Side-chain replacements in a minibinder for a Synechocystis cAMP-binding protein

The binder covers a largely helical surface, rich in aliphatic and aromatic side chains and bordered by strands and loops that carry polar groups. This surface belongs to the target, the cAMP-binding protein-catabolite gene activator and regulatory subunit of cAMP-dependent protein kinase from Synechocystis.

Target sequence: MTSIMMNTVQAYGKTVEKNYKAGEVIFHEGAVELCMFGVLEGEVEMTLQGKFIETIGAGGIFGIGAIVHSDHQRASTAIAKTDCTLVAMDREHFLFVVHETPMFALEVIQNYSDRYRSLKAVYEKAITE

The starting binder has 63 residues and meets the target with two helices: HLSEAEKKDKVRLIVEIARRLTRSLALFIEEHYGNAESERDKEIGKIFRKVLADGRELIREIA

All structures and binding changes described here are computed predictions, not experimental observations. Each mutant is made from the running best, which at first is the starting design.

1. If only mutants that improve binding are worth keeping, does L25N qualify? It does not; predicted binding goes down. Leu25, in the binder's first helix, rests against target Tyr112, and Asn25 does too. Binder Phe48 meanwhile gains contact with that tyrosine and loses target Ala105. A polar amide is probably a poorer partner than leucine for the aromatic ring, so touching the same residue is not enough. Leu25 stays.

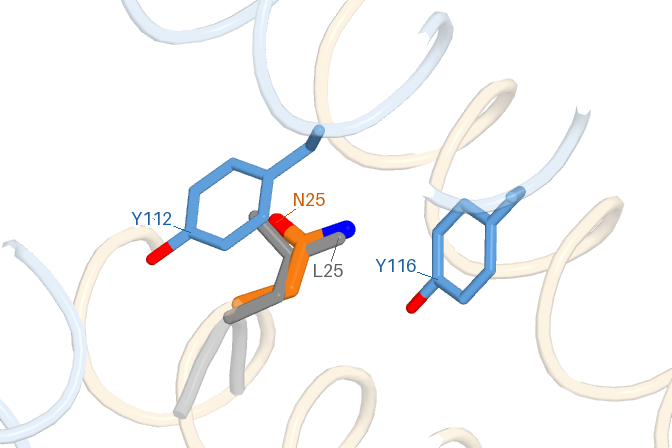
L25N beside target Tyr112 and Tyr116, with the old side chain in gray, the new one in orange and target residues in blue. Dashes in these pictures mark polar contacts in a single prediction; only those that persist from model to model count as bonds in the text.

2. Is binding preserved in the T22W mutant? No, it is predicted to be greatly reduced. Thr22, in the first helix, hydrogen-bonds to target Tyr116 through both its backbone and its side chain. With tryptophan, the binder cannot be placed reliably on the target, so there are no new contacts to read. The large indole plausibly does not fit where threonine sits.

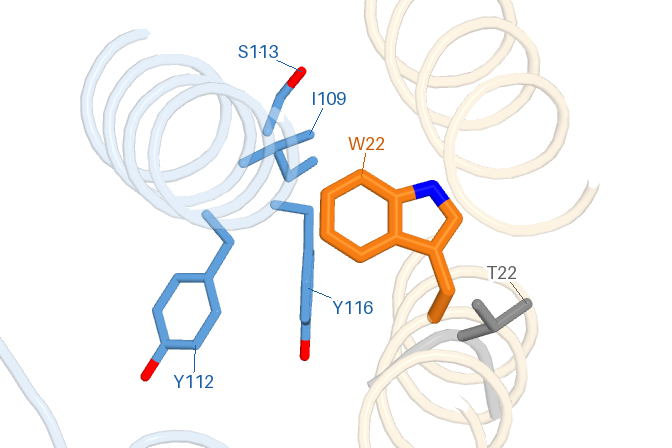
T22W with target Ile109, Tyr112, Ser113 and Tyr116.

3. Is T22S predicted to improve on the running best? No, the two are roughly equal. Binder Ser22 keeps the side-chain hydrogen bond to target Tyr116, although the backbone one disappears. Taken with the tryptophan result, this suggests that a small hydroxyl-bearing residue suits the position and that threonine's methyl group adds little. Thr22 remains.

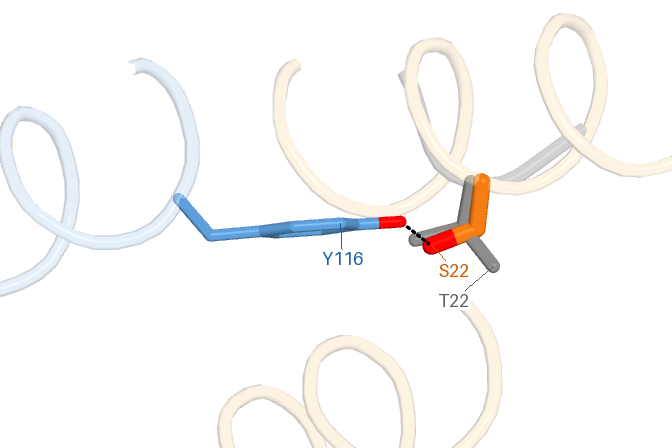
T22S with target Tyr116.

4. Would R20N be expected to raise or lower binding? Raise it, most likely. Arg20, in the first helix, forms a salt bridge with target Asp71, lies against Ala75 and hydrogen-bonds through its backbone to His69. Asn20 keeps only the Ala75 contact. Elsewhere, binder Lys10 gains a hydrogen bond to the backbone of target Phe52, binder Arg12 gains one to target Gln49, and binder Glu16 meets target Leu48. The shorter side chain may let the helix settle against the strand region, outweighing the lost salt bridge. R20N is carried forward.

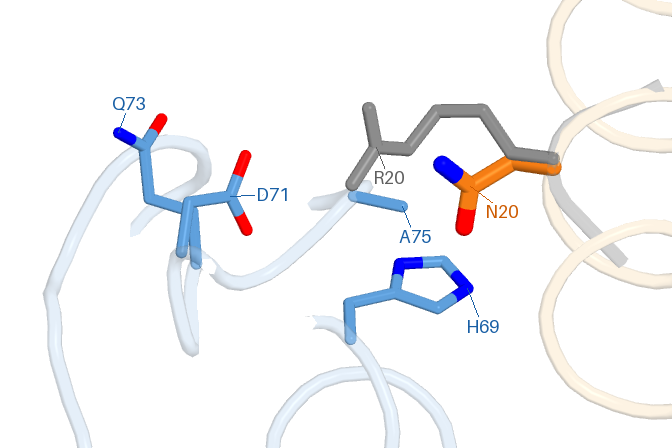
R20N with target His69, Asp71, Gln73 and Ala75.

5. Should F48A bind worse than the running best? No, it is predicted to bind better. Phe48, in the second helix, touches target Ala105, Val108 and Ile109, whereas alanine reaches only Ile109. Binder Ser24, Phe28 and Ile44 gain packing against target Tyr112, Ile109 and Leu106, respectively. The losses are binder Ser24's backbone hydrogen bond to target His69, binder Phe28's contact with target Val68, and binder Glu31's salt bridge with target Arg91. Removing the ring perhaps lets its neighbours seat more comfortably. F48A joins R20N in the running best.

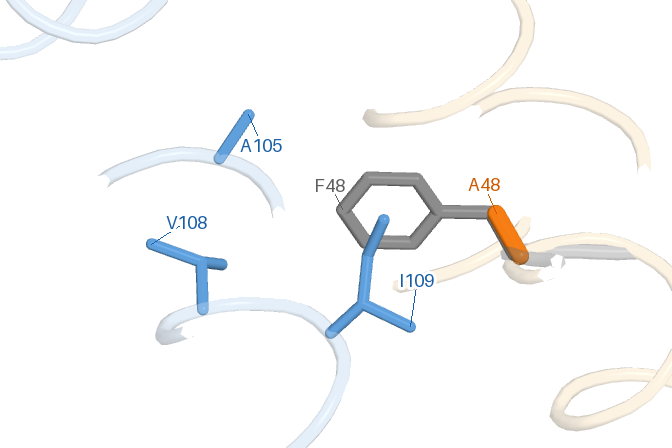
F48A with target Ala105, Val108 and Ile109.

6. Is L21K affinity-enhancing, affinity-reducing or affinity-neutral? Strongly affinity-reducing, by prediction. Leu21, in the first helix, lies among target Tyr112, Arg115 and Tyr116, and the lysine mutant yields no trustworthy bound arrangement. A likely reason is that lysine gives up branched hydrophobic packing while bringing a positive charge close to an arginine.

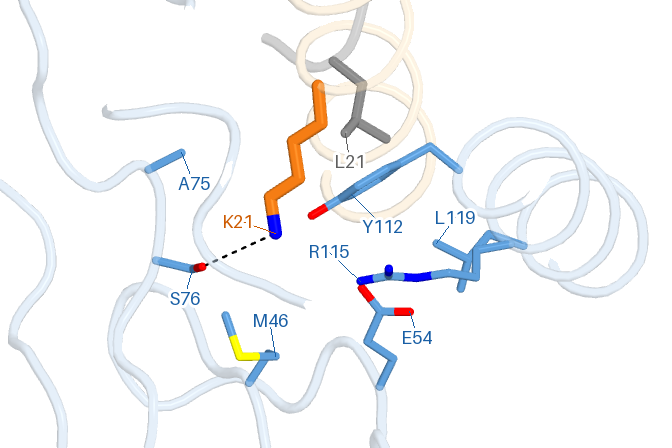
L21K with nearby target residues, including Glu54, Tyr112, Arg115 and Leu119.

7. With room only for gains in binding, does S24W qualify? It does not; computed binding falls sharply. Ser24, in the first helix, touches target His69 and Tyr112 and hydrogen-bonds to the latter. Tryptophan reaches target Ile64, Gly65, Val68, Phe94, Val108 and Tyr112, and hydrogen-bonds to the Ile64 backbone. However, binder Lys10, Ile17 and Asn20 lose their respective links to target Phe52, Ala75 and His69. The indole may wedge the helix out of position despite its rich local contacts.

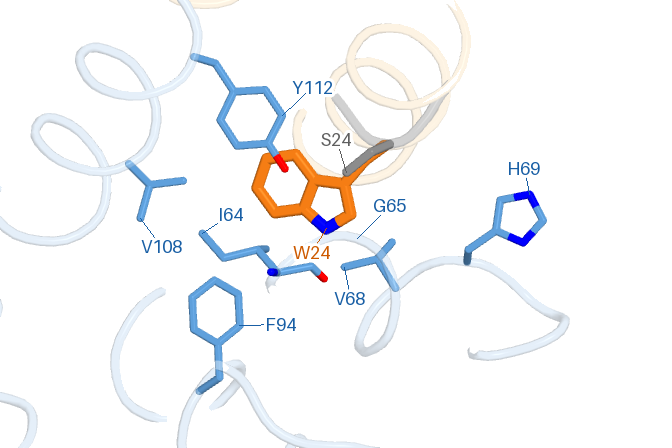
S24W with target Ile64, Gly65, Val68, His69, Phe94, Val108 and Tyr112.

8. Does H32N preserve binding? Yes, predicted binding is essentially preserved. His32, late in the first helix, sits against target Leu95 and Val98, and asparagine retains only Val98. Binder Glu31 picks up Leu95 and a salt bridge with target Arg91, while binder Ile17 loses target Ala75. These shifts seem to cancel, and His32 stays.

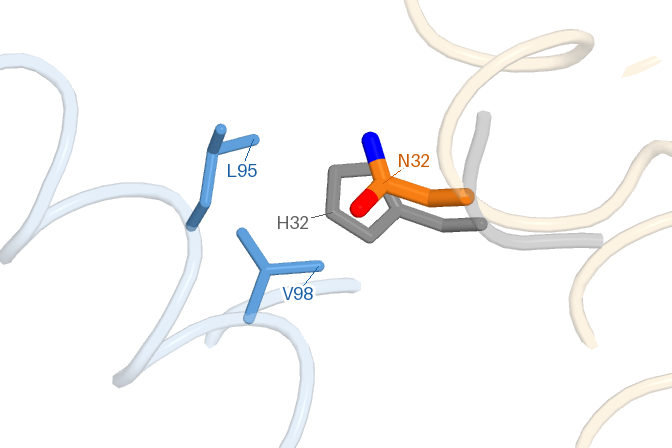
H32N with target Leu95 and Val98.

9. Is H32V predicted to be an improvement? No, it is about level with the running best. Valine likewise keeps target Val98 and gives up Leu95, and binder Glu31 again engages target Arg91 and Leu95. Binder Ile17 loses target Ala75, and the backbones of binder Asn20 and Thr22 lose hydrogen bonds to target His69 and Tyr116. A small nonpolar residue apparently offers no net advantage here.

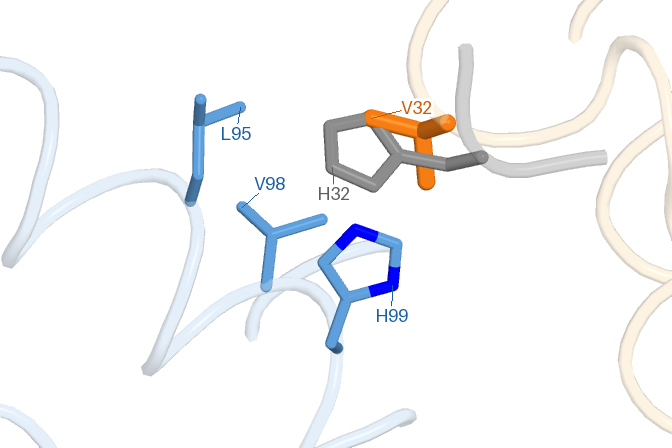
H32V with target Leu95, Val98 and His99.

10. Relative to the running best, would L58M be expected to raise or lower binding? Neither; it would likely leave binding unchanged. Leu58, in the second helix, leans on target Tyr116 and Lys120, as does methionine. The backbone hydrogen bond from binder Thr22 to target Tyr116 drops out. Methionine presumably supplies a comparable hydrophobic surface, and Leu58 is retained.

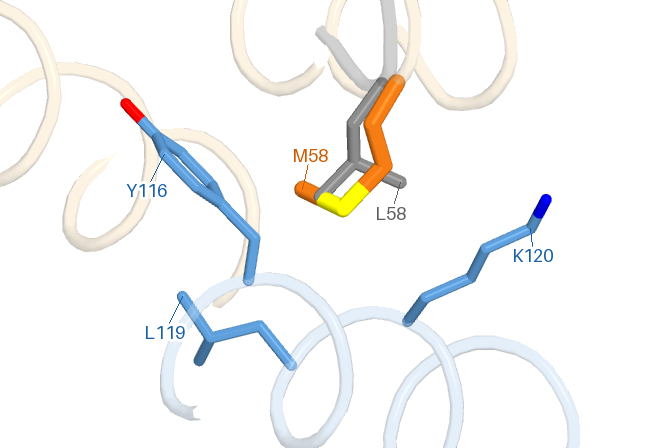
L58M with target Tyr116, Leu119 and Lys120.

11. In deciding what to keep, should we expect L58N to bind worse? Yes, it is predicted to bind far worse. Leucine covers target Tyr116 and Lys120, but with asparagine no dependable complex emerges. Since methionine is tolerated, the position probably needs a sizeable nonpolar group against the tyrosine ring and the lysine's hydrocarbon stem.

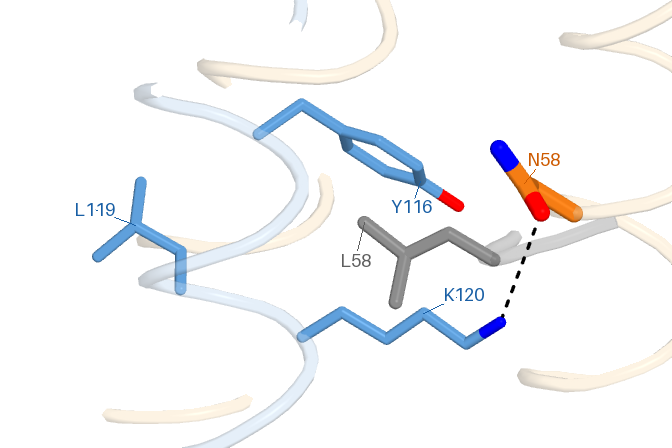
L58N with target Tyr116, Leu119 and Lys120.

12. How should H32F be categorised: enhancing, reducing or neutral for affinity? Neutral, as modelled. Phenylalanine keeps histidine's contacts with target Leu95 and Val98 and adds His99. Binder Ile17 loses target Ala75, and binder Asn20 loses its backbone hydrogen bond to target His69. With polar, branched and aromatic replacements all faring alike, binder position 32 appears permissive. His32 is kept.

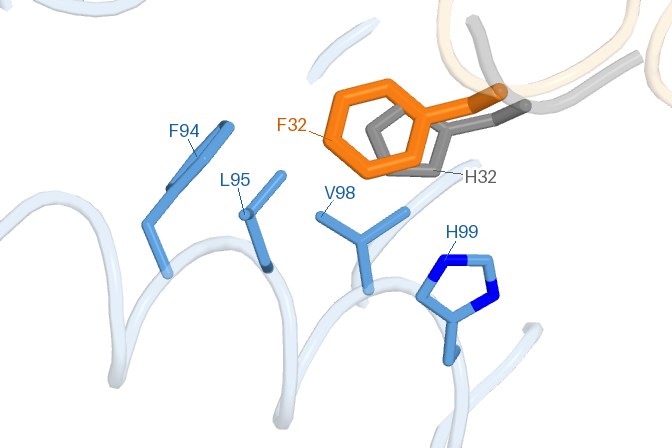
H32F with target Phe94, Leu95, Val98 and His99.

13. If the budget covers only better binders, does I17Q qualify? It qualifies; predicted binding goes up. Ile17, in the first helix, contacts target Leu48, Ala75 and Leu119. Glutamine lies against target Ile53 and Leu119 and hydrogen-bonds to Glu54. Binder Asn20, Arg23 and Ser24 all lose contacts with target His69. Glutamine may suit this mixed surface because its stem can pack while its amide reaches a polar partner. I17Q enters the running best.

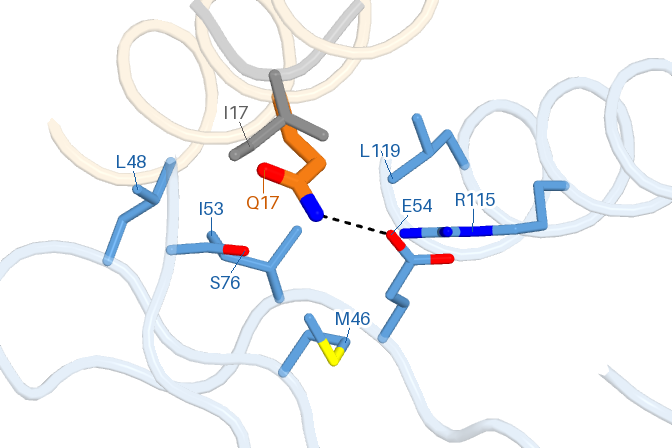
I17Q with nearby target residues, including Leu48, Ile53, Glu54 and Leu119.

14. Is binding preserved with S24D? Yes, it is essentially intact in the prediction. Binder Ser24 touches and hydrogen-bonds to target Tyr112. Aspartate loses the bond, keeps the packing and adds target Gly65, while binder Arg23 regains target His69. That hydrogen bond seems replaceable, and even an acidic side chain fits if it is compact. Ser24 stays.

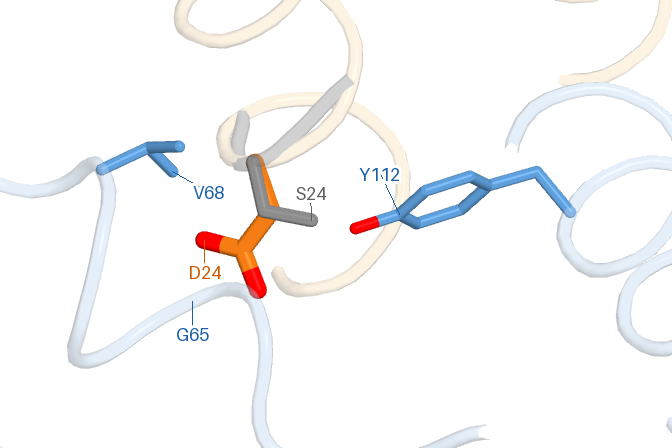
S24D with target Gly65, Val68 and Tyr112.

15. Is the E16A mutant predicted to improve on the running best? No, it is roughly equal. Glu16, in the first helix, rests on target Leu48, which alanine only grazes. Binder Arg23 again picks up target His69. The glutamate has no salt bridge with the target to lose, which may explain why trimming it costs so little. The replacement is not adopted.

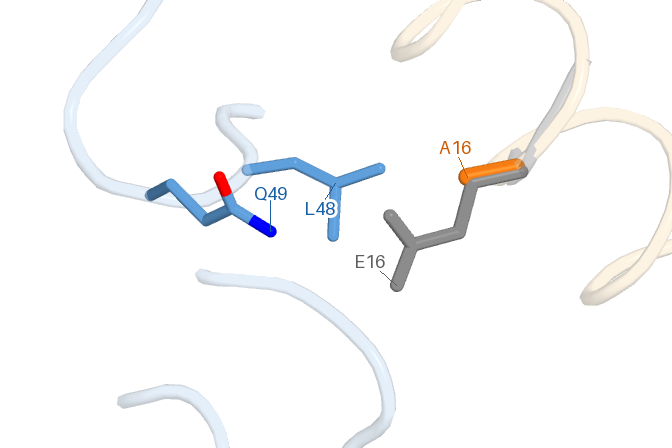
E16A with target Leu48 and Gln49.

16. Would I14M be expected to strengthen or weaken binding? Neither, most likely. Ile14, in the first helix, nestles against target Leu119, Val122 and Tyr123. Methionine keeps the same partners, and binder Arg23 gains target His69. This hydrophobic patch appears to accept either a branched or a flexible nonpolar side chain. Ile14 remains.

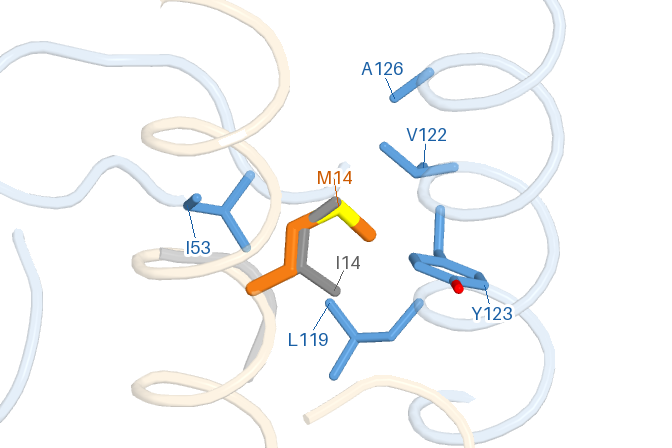
I14M with target Ile53, Leu119, Val122, Tyr123 and Ala126.

17. Should K7Y bind worse than the running best? No, it is expected to bind about as well. Lys7, early in the first helix, only brushes target Ala126, Ile127 and Glu129. Tyrosine makes fuller contact with Ile127, and binder Arg23 meets target His69. Extra packing at this edge of the interface is perhaps too exposed to matter, and Lys7 is kept.

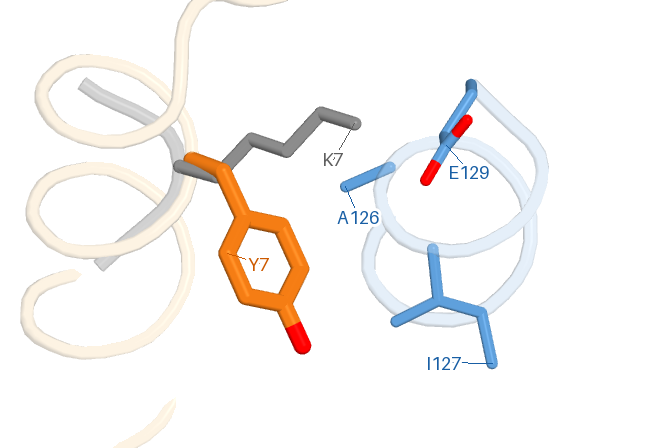
K7Y with target Ala126, Ile127 and Glu129.

18. Is S24V affinity-enhancing, affinity-reducing or affinity-neutral? It is computed to be affinity-neutral. Valine gives up serine's hydrogen bond to target Tyr112 but fits against target Ile64, Gly65, Val68 and Tyr112, which may compensate. Serine, aspartate and valine fare alike while tryptophan does far worse, so size probably matters more than polarity at binder position 24. Ser24 is retained.

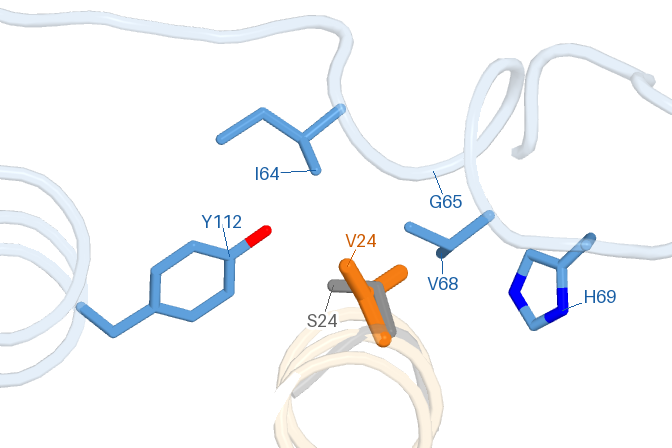
S24V with target Ile64, Gly65, Val68, His69 and Tyr112.

The best design overall is I17Q/R20N/F48A. It is predicted to bind far better than the start, and its interface is modelled with confidence.

Final sequence: HLSEAEKKDKVRLIVEQARNLTRSLALFIEEHYGNAESERDKEIGKIARKVLADGRELIREIA

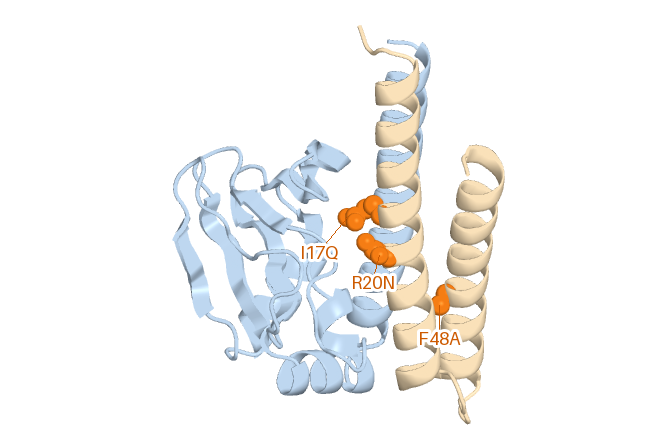
The whole final complex, with the target in pale blue, the binder in pale orange and the side chains of I17Q/R20N/F48A as orange spheres.

The predictions favor a binder that covers the target helix running through Ile109, Tyr112, Tyr116 and Tyr123 with mostly hydrophobic side chains. Binder Leu21, Leu25 and Leu58 appear to carry this interface: the polar or charged replacement tried at each lowers predicted binding, severely at 21 and 58. Methionine serves equally well at binder positions 14 and 58. Binder position 22 suits threonine or serine, whose hydroxyl can bond to target Tyr116. Binder Phe28, Ile44 and Val51 extend the nonpolar face, although no mutant tests them.

Toward the target's strands and loops, the predictions favor neutral amides on the binder: glutamine at 17, within reach of target Glu54, and asparagine over arginine at 20. At binder position 48 they favor alanine over phenylalanine. Binder position 24 accepts compact residues of varied polarity, and positions 7, 16 and 32 tolerate the replacements tried. The things to avoid are polar groups in place of the central leucines, tryptophan at binder position 22 or 24, and bulk added merely to make more contacts.